An exposed protein strand poses a mixed chemical problem: its backbone needs precisely placed hydrogen-bond partners, while its side chains alternate between nonpolar groups that favor burial and polar groups that resist it. The site examined here, on an HTH LytTR-type domain-containing protein from Emticicia, combined such a strand with neighboring loops and a helix. The binder was a 125-residue nanobody, numbered sequentially rather than by an antibody scheme. All structures and effects on binding came from computation, not experiment.

Target sequence: MKQPKIIQKIPREKKIILMESDNNYTIIHLSDGKKLLSGYNLKFYEDRTDNQSFMRLNRSEMINKTFVKLINLDEFSLTLNNGRRVHISRRRMKAFQAWI

Starting nanobody: QVQLVETGGGLVQAGGSLRLSCAASGRGSSRAAMAWFRQAPGTEREFVALIQPNGISLYADSVKGRFVISRDNDKNMAYLQMNSLKSEDTAIYYCGASSSSSISYRNYAASMDYWGQGTQVTVSS

Predicted starting complex, target first:
Amino acid sequence: MKQPKIIQKIPREKKIILMESDNNYTIIHLSDGKKLLSGYNLKFYEDRTDNQSFMRLNRSEMINKTFVKLINLDEFSLTLNNGRRVHISRRRMKAFQAWI
Amino acid sequence: QVQLVETGGGLVQAGGSLRLSCAASGRGSSRAAMAWFRQAPGTEREFVALIQPNGISLYADSVKGRFVISRDNDKNMAYLQMNSLKSEDTAIYYCGASSSSSISYRNYAASMDYWGQGTQVTVSS
């Protein structure tokens, strides 16, 4: 339920756009373009984040709904406000449709 | 290039069902994402449902579980099955189509390149 200190210390005005797996670490992408490196893996964050705001879309990426810009479900993808294209895995597509 | 014609509107009692059809014709119509929107008097046109050529669909929260969008690519048709209708579903329903499968998440209507003329749905108590 509680987030790690690295998350708690994020300034109120900055938001998380996505979290991505980097081996056993998690890269946290902030709305100002900065990145944080966390010692916890992506599954740790998936189990502790609000599932109304965040959803894991593939093995390596969990995104924030607020930052979705374009959706291309015919190609199993979406684009975030930071320009990053994210693949939606076939097994997660039904959950994504219900969530978005 | 793409022409859209809606049919199936009418008067229905609350709790009832209605099925709307949208016939698409013209070059590229079989590759279009197709969507339904609705507009009640004094309001902005609001998104109802969208279906991609591969059959993947999205719904507005207000209609999830009650409405089902489908398509027949061979006939270039999209359908909206509307169940458990409420008085607040009363509106003119418009079919829209996009030449691109990339759809703006925050403004689905802005992604539509083509519009039908609309069909009235009236839900009475």

In the starting model, the binder's CDR3 loop paired its backbone with the target strand, I103 with target I71 and Y105 with target K69. In CDR2, N54 hydrogen-bonded at target L73 and D74, while I56 and L58 both lay against target L73 and Q97. Each variant was compared with the parent, the best design up to that point.

## Variant 1

The I56L+L58I+S101D+S102R variant was predicted to bind far worse than the parent. L56 kept the contacts of I56, I58 traded target Q97 for I71, and position 102 remained marginal. D101 still hydrogen-bonded to target N72 but brought a negative charge near target E75. Repulsion may have contributed, although its effect was not isolated.

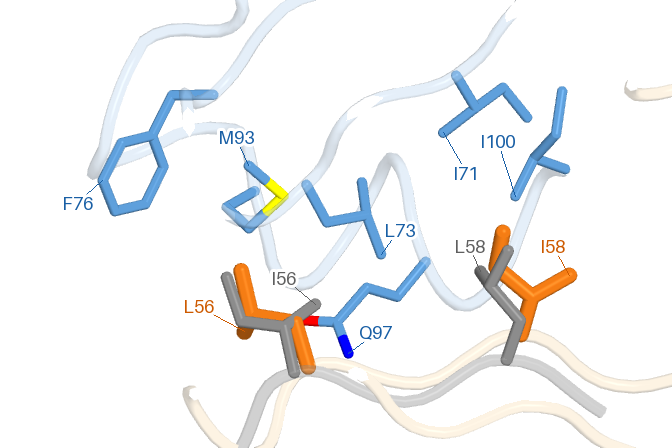
I56L and L58I near target I71, L73, F76, M93, Q97 and I100, with old side chains gray, new ones orange and target residues blue. Each close-up shows one of several predicted models, with close polar atoms joined by dashes; the discussion ignores those that don't recur across predictions.

## Variant 2

The binder carrying Q52R+I103S fell far short of the parent in predicted binding. Q52 had rested on target L73 and D74, and I103 had paired with the strand. The variant could not be placed reliably, so neither replacement could be singled out.

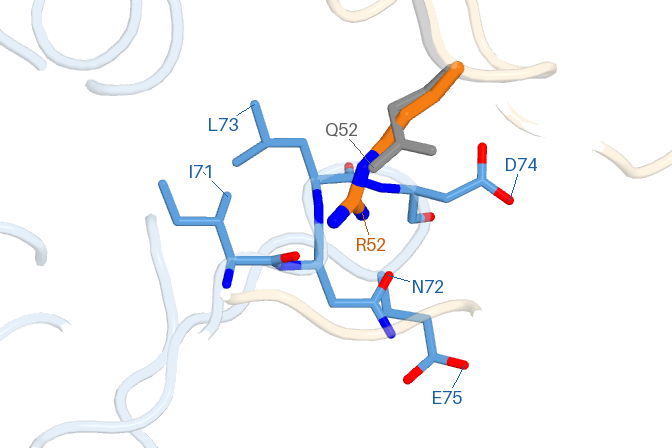
Q52R, laid onto the parent's pose, beside target I71 to E75.

## Variant 3

The computed verdict on N54K+S57R+L58V+S101I was greatly reduced binding. K54 lost the hydrogen bond to the backbone of target L73, R57 lost that to target Q97, and I101 that to target N72. The shorter V58 retained only target I100. Polar and nonpolar losses probably added up.

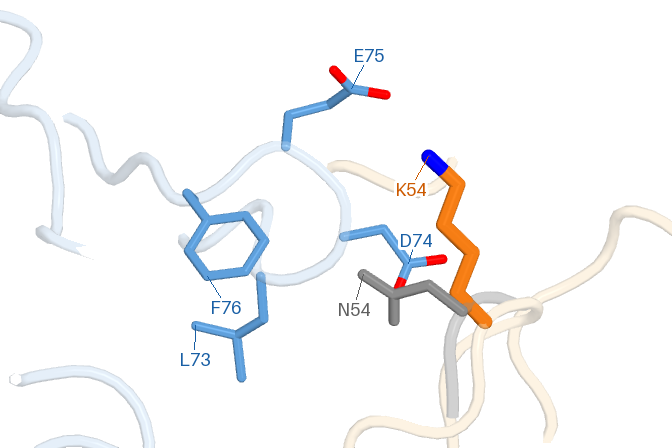
N54K beside target L73, D74, E75 and F76.

## Variant 4

Swapping in Q52Y+S102T gave a stronger predicted binder. Y52 kept glutamine's contacts, extended over target N72 and hydrogen-bonded to the backbone of target I71. Whereas S102 had only grazed the strand, T102 lay against target L70 and hydrogen-bonded to N72, a partner that binder S101 gave up. Binder R106 also gained a bond to the backbone of target K65. Both new side chains combine a hydroxyl with nonpolar surface, which plausibly suited this mixed site. The variant became the parent.

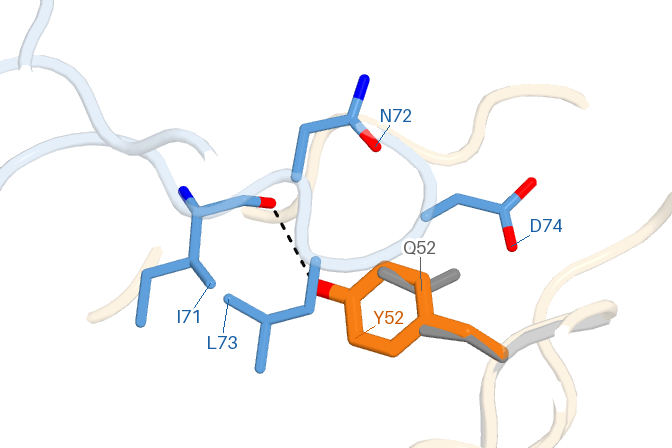
Q52Y beside target I71, N72, L73 and D74.

## Variant 5

Variant L58V+S101P+S104G+Y108N showed a large loss in predicted affinity. L58 had covered target L73 and Q97, while the other three residues lay at the fringe of the interface. No dependable pose emerged. Proline restricts a backbone and glycine loosens it, so CDR3 may have changed shape.

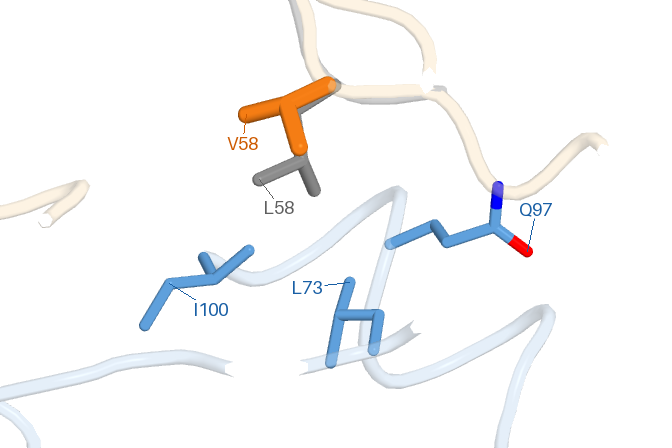
L58V, laid onto the parent's pose, near target L73, Q97 and I100.

## Variant 6

The N54H+T102Q variant was modelled as binding far worse. N54 had hydrogen-bonded at target L73 and D74, but H54 lay at target K65 and I100 instead. Q102 lost threonine's hold on target L70 and N72, and binder Y52 lost its bond to target I71. The larger side chains apparently did not fit the original arrangement.

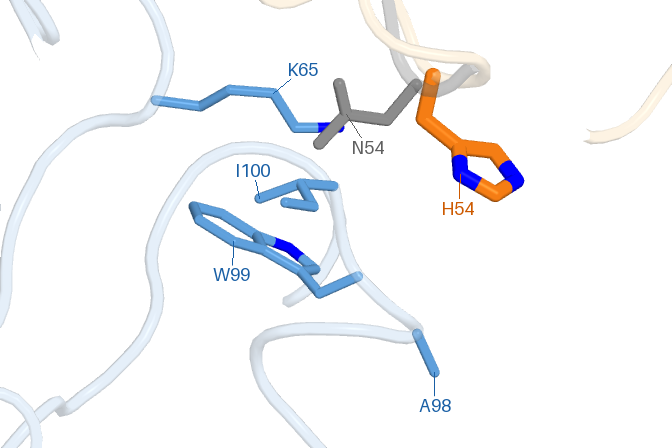
N54H near target K65, A98, W99 and I100, with the parent laid onto the new pose.

## Variant 7

With I103Y+Y105W, the binder was predicted to underperform the parent by a wide margin. Both positions kept their backbone pairing, but W105 no longer touched target K65. Binder T102 and R106 also lost hydrogen bonds, to target N72 and K65 respectively. The added bulk may have displaced these neighbors.

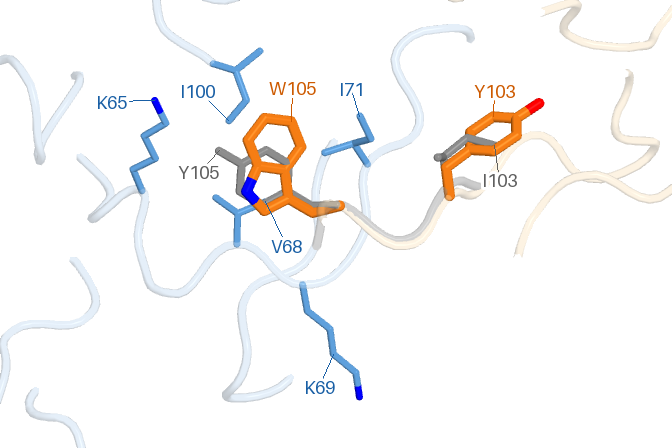
Y105W and I103Y against target K65, V68, K69, I71 and I100.

## Variant 8

For N54T+S57A+S101N+I103L, the prediction was sharply reduced binding. S57 and I103 had bonded through their backbones and S101 had been peripheral, whereas N54 had used its side-chain amide at target L73 and D74. Losing that amide was a plausible cause, but the pose was too uncertain to tell.

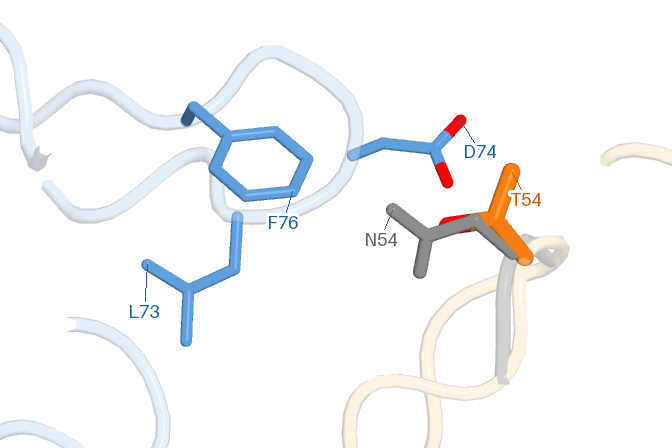
N54T, laid onto the parent's pose, near target L73, D74 and F76.

## Variant 9

Introducing Y52L+S57W+L58R+Y105N left a much weaker predicted binder. It removed both tyrosines that had lain along the target strand, enlarged the residue at target Q97, and put a charge where leucine had covered target L73. Any of these could have mattered, and no trustworthy pose was available to decide.

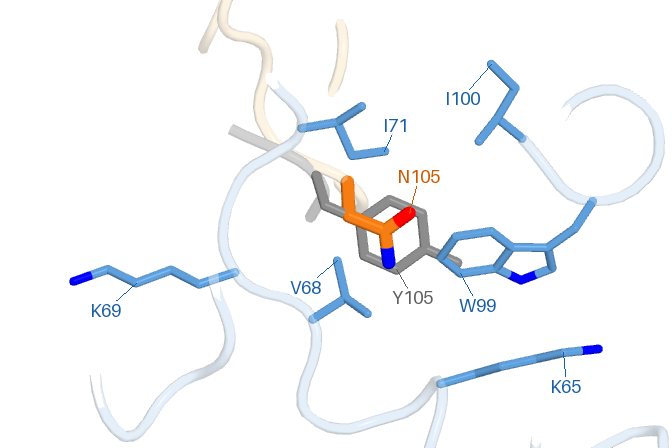
Y105N near target K65, V68, K69, I71, W99 and I100.

## Variant 10

Variant S57Y+T102I registered a loss in computed affinity. Y57 preserved the backbone bond to target Q97. I102 still touched target L70 but, lacking a hydroxyl, could only rest against target N72. Binder S101 regained its bond to N72, which apparently did not compensate.

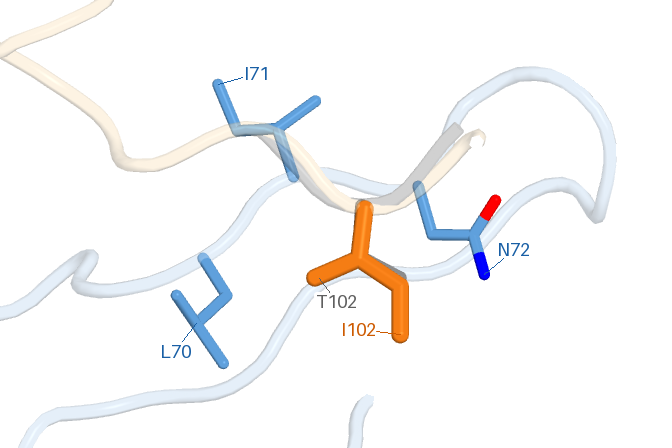
T102I beside target L70, I71 and N72.

## Variant 11

The I56L+S99E+R106P+A109E variant was predicted to bind better. L56 stayed on target L73, F76 and M93 but left Q97. P106 gave up arginine's bonds to the backbone of target K65 and T66, and positions 99 and 109 made no lasting contact before or after. Elsewhere, binder L58 gained contact with target I71, and S101 with target D74.

These contacts did not clearly explain the gain. Proline may have stiffened CDR3, or the more negative charge may have suited a lysine-rich target. This variant became the parent, carrying I56L, which had also been part of the much weaker variant 1.

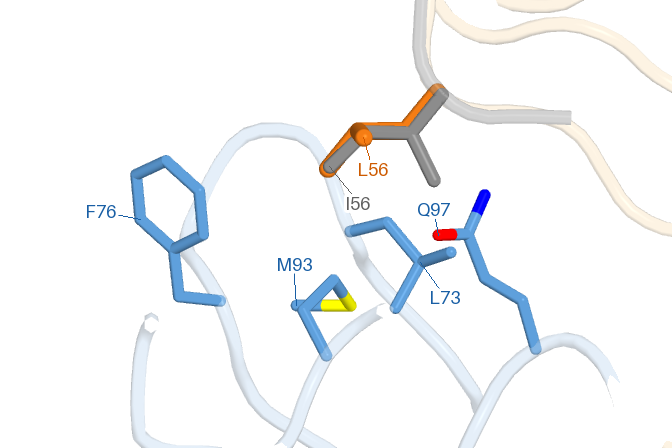
I56L against target L73, F76, M93 and Q97.

## Variant 12

The binder carrying Y52F+I103L roughly matched the parent in predicted binding. F52 lost the hydrogen bond and contact with target I71 but remained on N72 and L73, while L103 kept the backbone pairing. The tyrosine hydroxyl therefore seemed dispensable. The parent was retained.

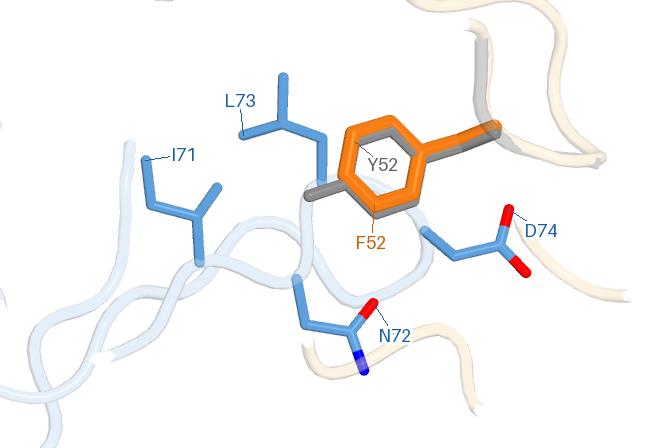
Y52F beside target I71, N72, L73 and D74.

## Variant 13

The computed verdict on N54K+S101A was reduced binding. Both original residues had hydrogen-bonded to target D74. Although lysine might have paired with that aspartate, the binder adopted another pose, with K54 at target K65, W99 and I100, and A101 only brushing Q97. Short polar groups seemed to suit D74 better than an opposite charge on a long chain.

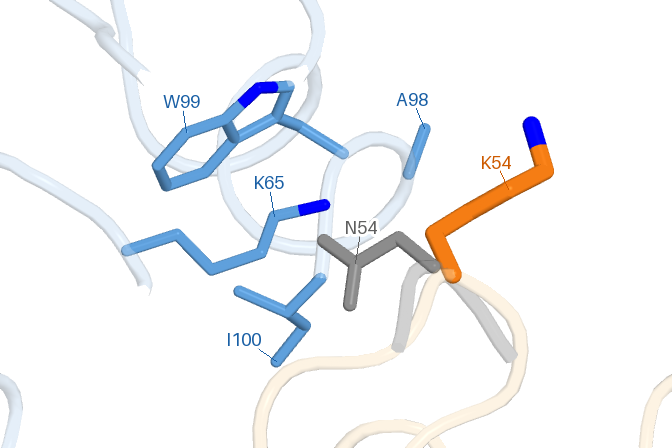
N54K near target K65, A98, W99 and I100, with the parent laid onto the new pose.

## Variant 14

Swapping in P53K+S101Y produced a far weaker predicted binder. Proline and serine had both sat against target D74. Here too the pose changed, with K53 pairing backbones with target I100 and Y101 lying on target Q97. There may have been too little room around D74 for these larger residues.

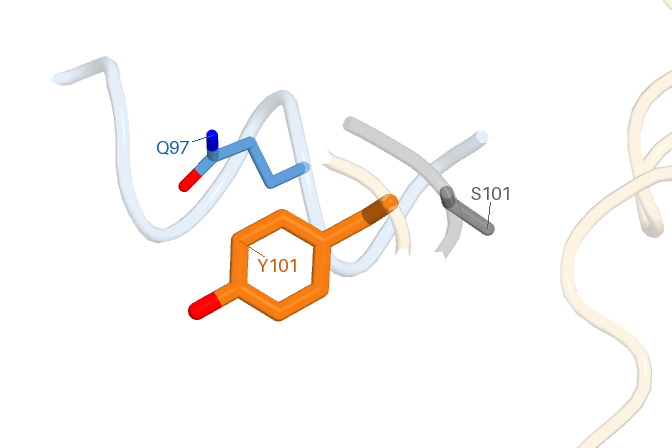
S101Y near target Q97, with the parent laid onto the new pose.

## Variant 15

Variant Y52F+P53S showed essentially no change in predicted affinity. F52 covered target I71 through D74 without tyrosine's hydrogen bond, again suggesting that the ring mattered most. S53 replaced proline's simple contact with hydrogen bonding to target D74, but the combination brought no net benefit and was not carried forward.

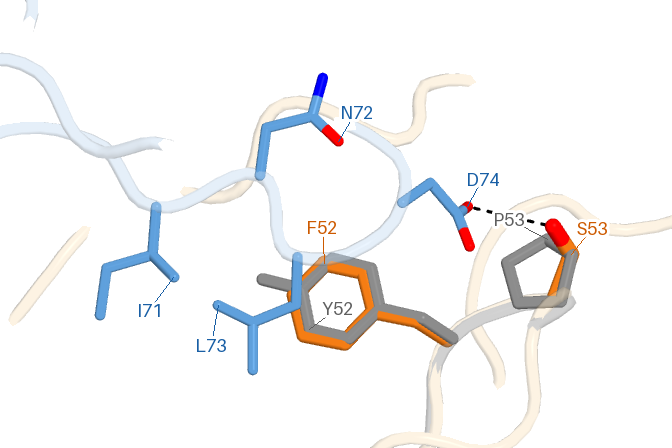
Y52F and P53S beside target I71, N72, L73 and D74.

## Variant 16

The Y52Q+L56I+S101G+T102V variant was predicted to bind worse. Q52 withdrew from target I71 and N72, although I56 regained target Q97. G101 lost serine's bond to target D74, and V102, shaped like threonine but without its hydroxyl, kept target L70 and lost N72. The missing ring and hydroxyls offered a likely, though shared, explanation.

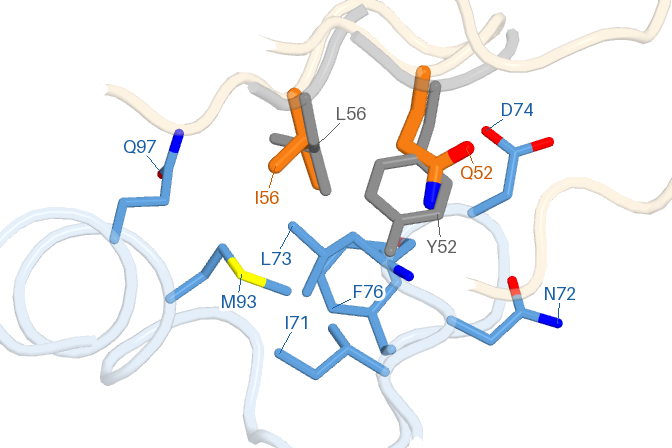
L56I and Y52Q among target I71 to D74, F76, M93 and Q97.

## The resulting design

The best design was variant 11, which differed from the start by Q52Y+I56L+S99E+S102T+R106P+A109E. It was predicted to bind far better than the starting nanobody, and its interface was modelled with confidence.

Final nanobody: QVQLVETGGGLVQAGGSLRLSCAASGRGSSRAAMAWFRQAPGTEREFVALIYPNGLSLYADSVKGRFVISRDNDKNMAYLQMNSLKSEDTAIYYCGASESSTISYPNYEASMDYWGQGTQVTVSS

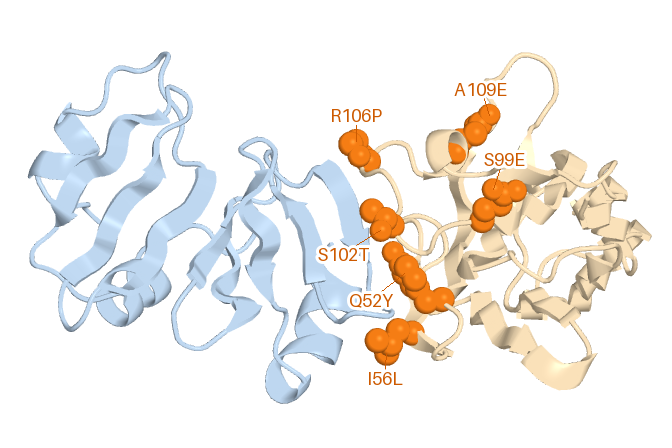
The whole final complex, with the target pale blue, the binder pale orange and side chains that differ from the start as orange spheres.

The predictions favored a binder that paired its backbone with target K69 and I71 and covered the adjoining nonpolar surface. In CDR3, this meant isoleucine or leucine at 103 and tyrosine at 105, lying over target V68, I71 and I100. In CDR2, it meant an aromatic ring at 52 over target N72 and L73, leucine at 56 against L73, F76 and M93, and leucine at 58 against I71, L73 and Q97.

Around target N72 and D74, the predictions favored compact polar side chains: asparagine at 54, serine at 101 and threonine at 102, with proline or serine at 53. Binder S57 and framework K64 added hydrogen bonds at target Q97 and A98, while the bonds made by R106 were expendable.

The models argued against bulky residues around target D74, a negative charge near target E75, losing the hydroxyl at 102, and large aromatics at both 103 and 105. Every variant that replaced N54, S57, L58, S101 or Y105 was predicted to bind worse. Because replacements always came in groups, these preferences remained inferences about combinations rather than established effects of single residues.